User: The target is a SpoIIAA-like protein from Alteromonadaceae.

Target sequence: MATFYNKQHGEFSLIMNQDVVLTNAVGPWNLECIEQFGIDYATSVYSAKVSRWADIIMLQGESLLVPDAEKDLQVRIARAVETGLSHVAVVMCKSEVKTTAKLQMKRLYRNLPAELAFFETVQEAIDWITEHGYRCEASVIEAFFDDTP

Starting minibinder: QARIIKNKPIEITPKMRKLALEHMDKIIKEQAPKFTDKVEVGIRINEVEENGKTKYLVTIYAEDKKDPTNIEFLAEPKVYTEKEVQ

Predicted structure:
């Protein structure tokens, strides 16, 4: 009997730079992709030994999560916030579905004490993150978002 | 030192597999009381870039079967160079 394969769909890369996790992600994303992301994200934070940190996330392409992936990611986000994720900056300049993606991102962080903000550029995101006291290296951040998908 | 993690499929060499499994086996023996039928142990191997060099990050973790988002790291992640895994 033929079955549908649930292959991972979506690409991402991650780097931890001092107090900031950087994610460069090309959607759309299915559940399998988000499960792998969850492990890799948690590994980055665990390895950095930080108790309070921020995210800068660049969303690219059809930057949407399918429904079961959204549900899974919501649980992981809540756990990250409980552990110390406090500010999330989302860079939208490369998203093909900005309005829909923004609504989905707002839904993911609804009722959590982390601050969520949206920016058109990486520099704007860096400025906001540093205003809130997080350590990071702007040159590393710019290079990461220039070199990855 | 910044370490870029990618979700790129990799070819796991026989030596890399042996190193990862030996490490996991040691951890399981040391922590045997933790391993019940409610927990699933996994190995995640990533290609990473560190200072322009390709390396391999091995992470050994446990997931709660009822809540796979609940992850515990069983050991510090280990990094191997290309030379070490060839």
């Amino acid at each position: 009997m033929a079955t549908f394969y649930n292959k991972q769909h979506g690409e991402f890369s991650l780097i931890m730079n001092q107090d900031v996790v950087l994610t460069n992600a090309v959607g759309p994303w299915n559940l399998e992709c988000i499960e792998q992301f969850g492990i890799d994200y948690a590994t980055s934070v665990y390895s950095a030994k930080v108790s309070r940190w921020a995210d800068i996330i660049m969303l690219q392409g059809e930057s949407l999560l399918v429904p079961d992936a959204e549900k899974d990611l919501q649980v992981r986000i809540a756990r990250a916030v409980e552990t110390g994720l406090s500010h999330v900056a989302v860079v939208m300049c490369k998203s093909e579905v900005k309005t829909t993606a923004k609504l989905q991102m707002k839904r993911l962080y609804r009722n959590l004490p982390a601050e969520l903000a949206f920016f058109e550029t990486v520099q704007e995101a860096i400025d906001w993150i540093t205003e809130h006291g997080y350590r990071c290296e702007a040159s590393v951040i710019e290079a990461f978002f220039d070199d990855t998908p | 030192q910044a370490r870029i993690i990618k979700n790129k499929p990799i070819e796991i060499t026989p030596k890399m597999r042996k190193l990862a499994l030996e490490h996991m086996d040691k951890i399981i023996k040391e922590q045997a009381p933790k391993f019940t039928d409610k927990v699933e142990v996994g190995i995640r191997i990533n290609e990473v870039e560190e200072n322009g060099k390709t390396k391999y990050l091995v992470t050994i973790y446990a997931e709660d079967k009822k809540d796979p988002t609940n992850i515990e790291f069983l050991a510090e992640p280990k990094v191997y160079t290309e030379k070490e895994v060839q």

Expert: All structures and binding effects here are computed predictions, not measurements.

User: What does R44K/I71A do to the starting binder?

Expert: It is predicted to weaken binding, so the start remains the reference. Binder strand residues R44 and I71 both lie against target I39, and R44 also touches target Q36 and forms a salt bridge with target D40. Shorter side chains may loosen this patch, but the variant cannot be placed reliably.

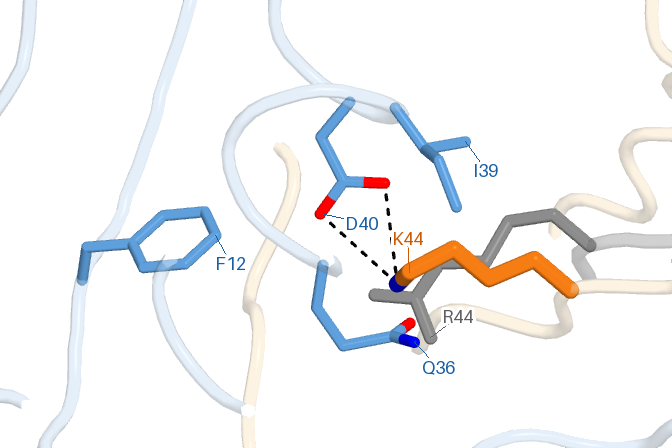
R44K, with the old side chain gray, the new one orange, and target F12, Q36, I39 and D40 blue. These views use one predicted model apiece and draw its polar contacts as dashes; only those that persist from model to model count as bonds in the text.

User: What about T69E?

Expert: This is a far poorer predicted binder. In a binder loop, T69 rests on the target helix at V75 and R76 and hydrogen-bonds to target R79. Glutamate might seem suited to those arginines, but no dependable pose emerges to show what it does.

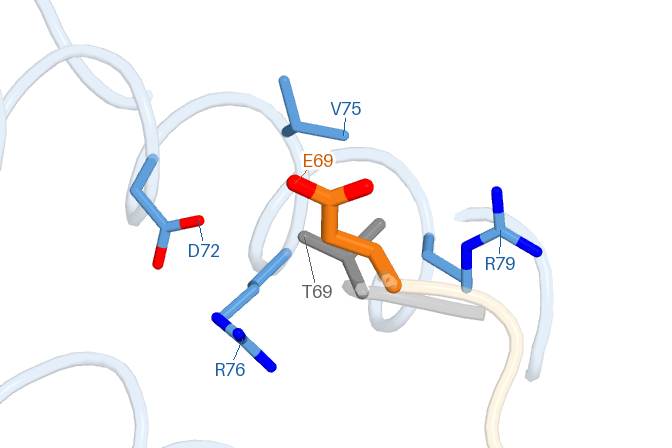
T69E beside target D72, V75, R76 and R79.

User: And F73I?

Expert: Predicted binding strengthens greatly, making this the reference. Isoleucine on this strand covers the same target residues as phenylalanine: A42, T43 and Y46. Nearby, binder E76 trades a salt bridge with target K49 for a hydrogen bond to target S47, while binder T69 and I71 lose some contact. The smaller, branched side chain may fit the helix better.

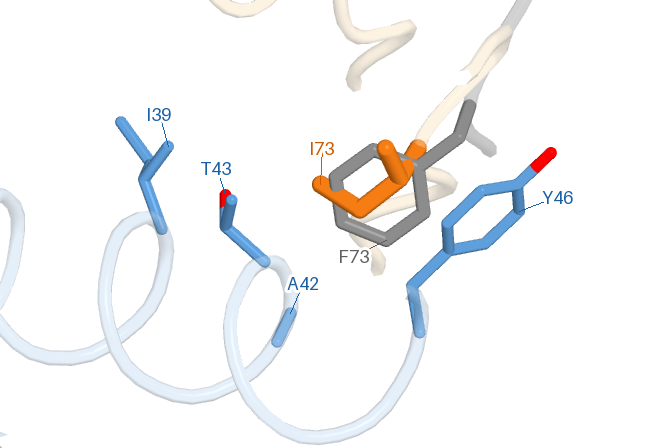
F73I with target I39, A42, T43 and Y46.

User: How does I43A/I71F/E76P fare?

Expert: It is predicted to weaken binding sharply. Alanine at strand position 43 gives up most contact with target A2 and F4. Binder F71 reaches target G38, I39 and A42, and P76 meets target Y46 but cannot hydrogen-bond to target S47. Binder N7 also loses hydrogen bonds to the target backbone at G10 and F12. No single swap can be blamed.

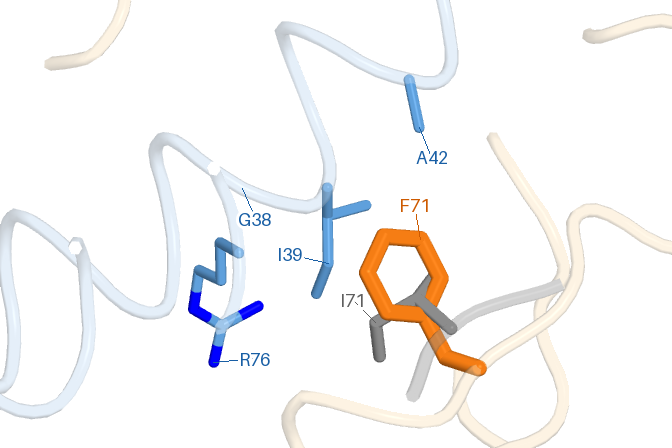
I71F near target G38, I39, A42 and R76.

User: What happens with R3Q?

Expert: Predicted binding is essentially unchanged, and the reference stays. Either side chain at this loop position only grazes target L14 and I15, suggesting that the positive charge contributes little.

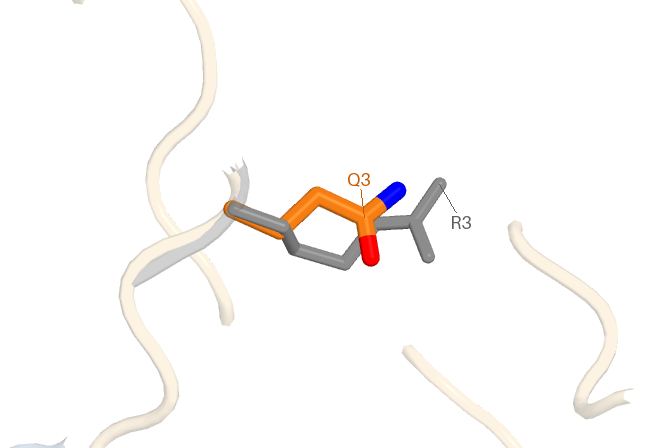
R3Q, with no target residue near enough to draw.

User: And A2N/L57M?

Expert: The pair gives a better predicted binder and becomes the reference. In the binder's opening loop, N2 skims target I15, N17 and V140, where alanine sat against I15. On a binder strand, M57 settles onto target T43, which leucine hardly reached, and binder E76 draws closer to target S47. Methionine's reach may help, though neither swap is tested alone.

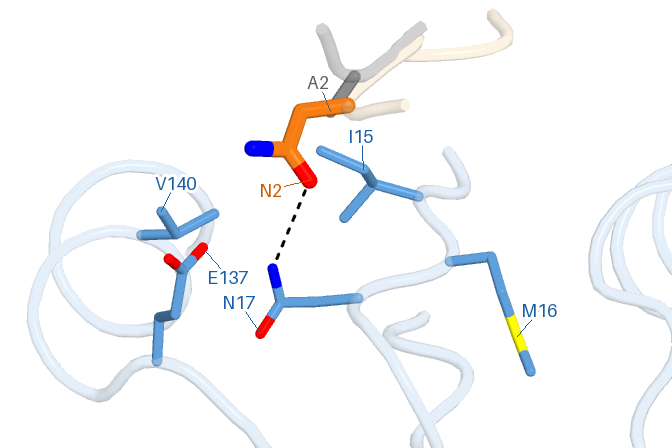
A2N among target I15, M16, N17, E137 and V140.

User: What does Y61F/A75G/E76D do?

Expert: It weakens predicted binding. Binder strand position 61 keeps its contact with target I39 without the hydroxyl, and loop position 75 stays marginal to target Y46. The shorter binder D76 leaves target S47 for a salt bridge with target K49. That exchange or glycine's flexibility could be responsible.

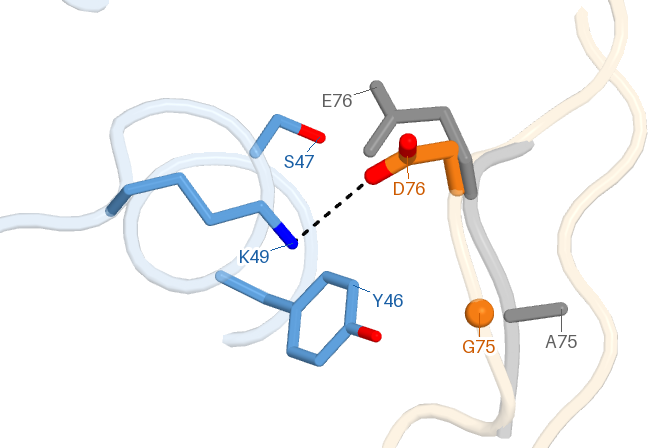
E76D and A75G with target Y46, S47 and K49.

User: How about R3N/T59Q/A75F?

Expert: The result is a much poorer predicted binder. Binder strand residue 59 still touches target T43 and now hydrogen-bonds to it and to target D40, while binder positions 3 and 75 remain peripheral. However, binder N7 loses its side-chain bonds to target G10 and F12. Accommodating glutamine may shift the binder, though the other swaps could contribute.

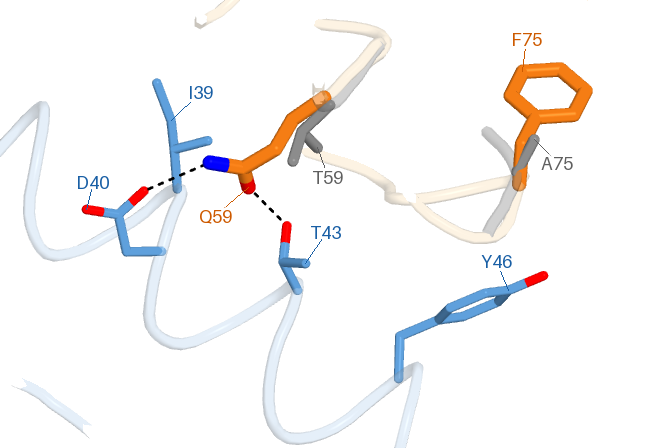
T59Q and A75F beside target I39, D40, T43 and Y46.

User: And R3V/I5G/A75E?

Expert: Predicted binding weakens greatly. Binder strand position 5 keeps its backbone hydrogen bond with target L14, but glycine lacks the side chain that lay against target D40. Binder N46 also loses its bond to that aspartate. The other swapped positions scarcely meet the target, making glycine, a poor strand former, the likeliest cause.

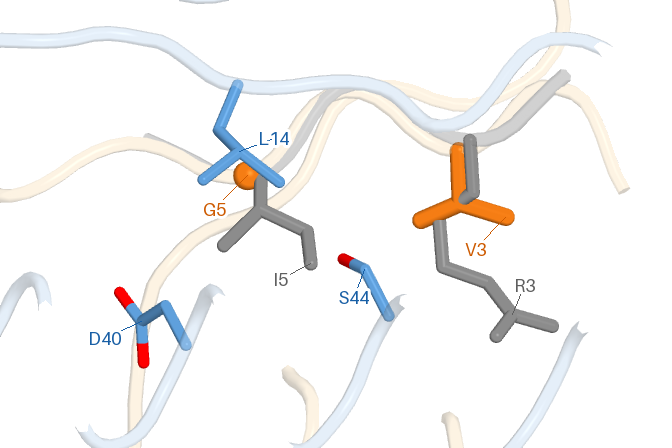
I5G and R3V with target L14, D40 and S44.

User: What comes of N46L/D67L?

Expert: These swaps are predicted to weaken binding. Leucine can supply neither the hydrogen bond from binder strand residue N46 to target D40 nor the salt bridge from loop residue D67 to target R79. Binder M57 also slips off target T43. The charged target residues probably prefer polar partners.

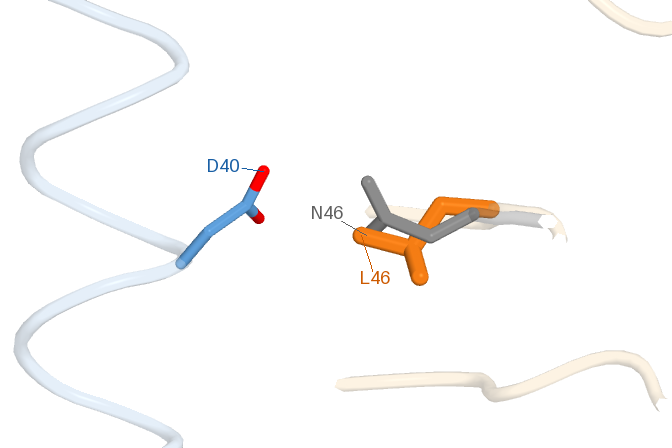
N46L next to target D40.

User: What about R3D/Y61R?

Expert: This variant is a far poorer predicted binder. Binder D3 stays at the fringe, and R61 touches target I39 as tyrosine did. Small packing changes elsewhere do not explain so large a drop. Possibly a charged side chain suits target I39 less than an aromatic ring.

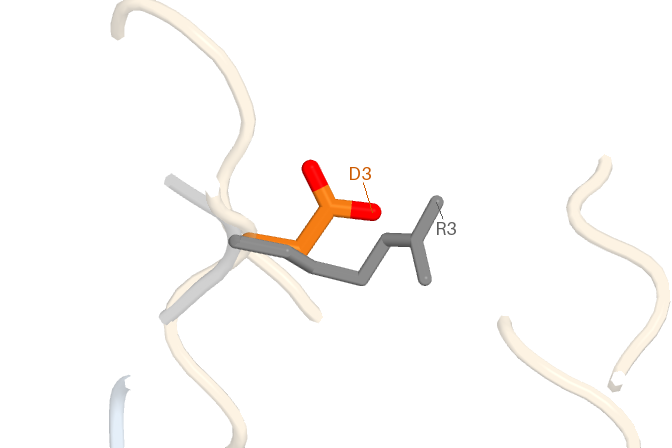
R3D, with no target residue within drawing range.

User: And I71Y?

Expert: It is predicted to weaken binding substantially. Binder I71 only brushes target I39 and R76, whereas tyrosine presses on target I39 and A42 and hydrogen-bonds to the backbone of target G38. Meanwhile, binder I73 loses target T43, suggesting that the ring wedges its neighbor away.

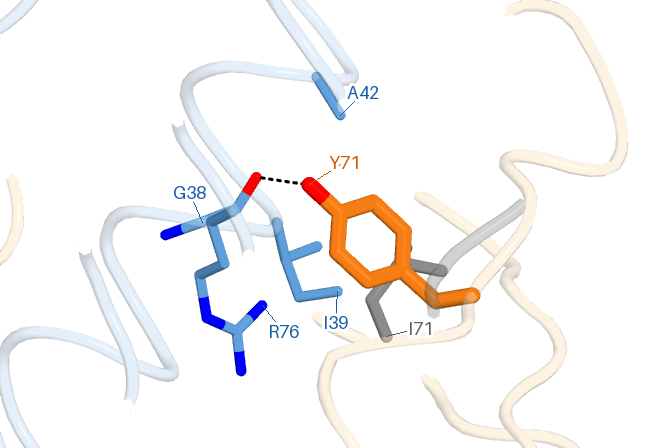
I71Y with target G38, I39, A42 and R76.

User: How does I4L/T69Y compare?

Expert: It is a poorer predicted binder than the reference. Binder strand position 4 keeps target F144 but exchanges target I15 for T148. Binder Y69 retains target V75 and R76 and hydrogen-bonds to target D72 instead of R79, which binder N70 also leaves. Either rearrangement could account for the loss.

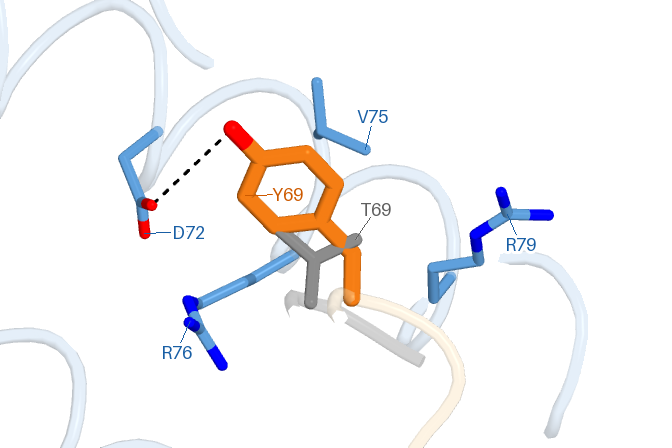
T69Y beside target D72, V75, R76 and R79.

User: What does N46M/I73Y/A75K do?

Expert: Predicted binding becomes much weaker. Binder M46 touches target D40 without asparagine's hydrogen bond. Binder Y73 loses the target patch of A42, T43 and Y46, K75 finds no lasting partner, and N7 loses its side-chain bonds to the target backbone. New contacts with target F4 suggest that the binder has shifted.

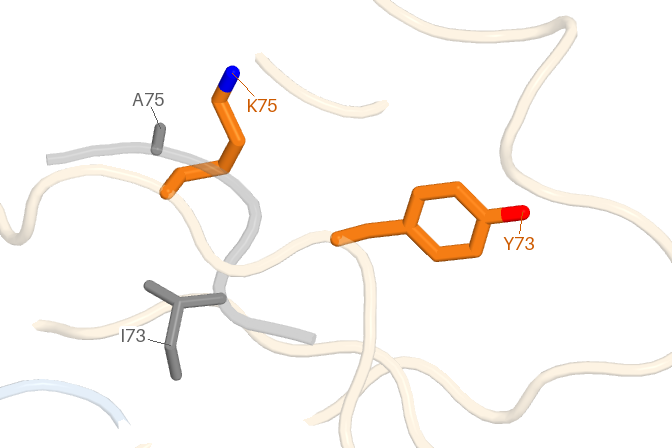
I73Y and A75K, with the old binder laid onto the new pose and no target residue close enough to draw.

User: And M24R/F35V/G42K?

Expert: This combination is predicted to strengthen binding and becomes the reference. The positions lie in a binder helix, loop and strand, respectively, and none holds a target contact before or after. Binder I71 regains target I39. An indirect effect on the binder's shape is possible, but the contacts leave the gain largely unexplained.

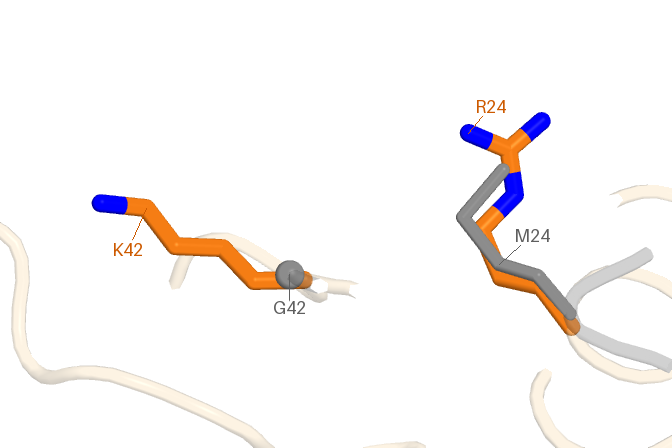
M24R and G42K, with no target residue near enough to show.

User: What about N2A/I4K/A62V?

Expert: Predicted binding stays about level, so the reference is kept. Binder position 2 rests on target I15 either way, and strand position 62 stays off the interface. Binder K4 leaves target I15, keeps F144, and gains contact with target S13, a salt bridge to D147 and a hydrogen bond to the T148 backbone. Repulsion between binder E49 and target D147, now close together, may offset those gains.

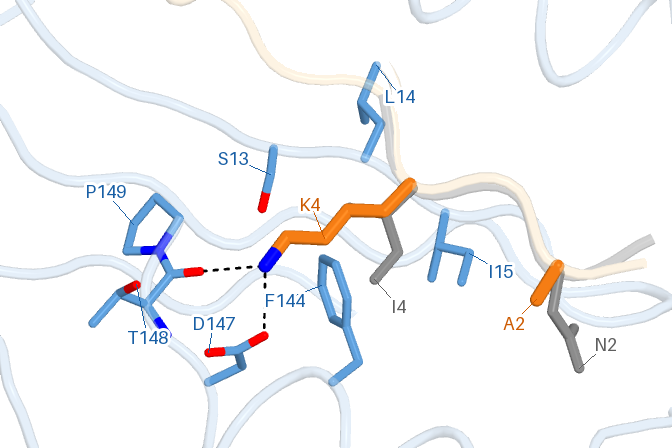
I4K and N2A near target S13, I15, F144, D147 and T148.

User: Which design is best overall?

Expert: The one carrying A2N/M24R/F35V/G42K/L57M/F73I. It is a far better predicted binder than the start, with a confidently modelled interface.

Final sequence: QNRIIKNKPIEITPKMRKLALEHRDKIIKEQAPKVTDKVEVKIRINEVEENGKTKYMVTIYAEDKKDPTNIEILAEPKVYTEKEVQ

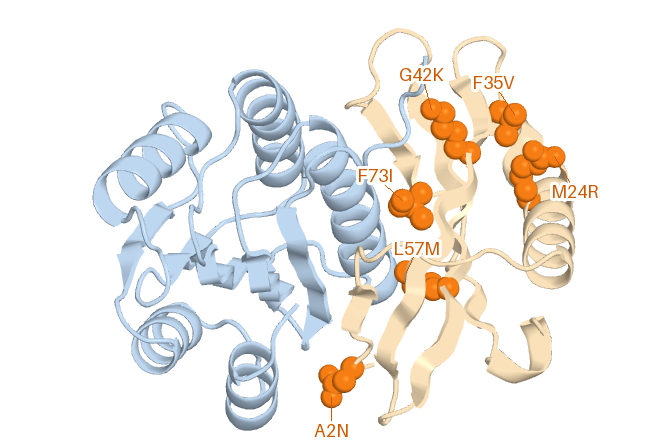
The final complex, with the target pale blue, the binder pale orange and side chains that differ from the start as orange spheres.

User: What does this target want from a binder?

Expert: The predictions favor pairing with the target strand through binder I5 and N7, which hydrogen-bond to the backbone at target L14, F12 and G10. Binder I4 covers target I15 and F144, although a variant with lysine there holds level.

Along the target helix from I39 to Y46, they favor compact isoleucines at binder positions 71 and 73, supported by M57, T59, Y61 and P77. F73I is the only gain traced to a single swap. Polar partners surround this patch: binder R44 and N46 for target D40, E76 for target S47, and D67 for target R79, with a small T69 against target V75 and R76.

They disfavor aromatic rings at binder positions 71 and 73 and glutamate at 69. Less certainly, because the swaps come in groups, they disfavor glycine at 5 and hydrophobic replacements at 46 and 67. Extra local contacts tend not to pay when they displace binder N7 or I73.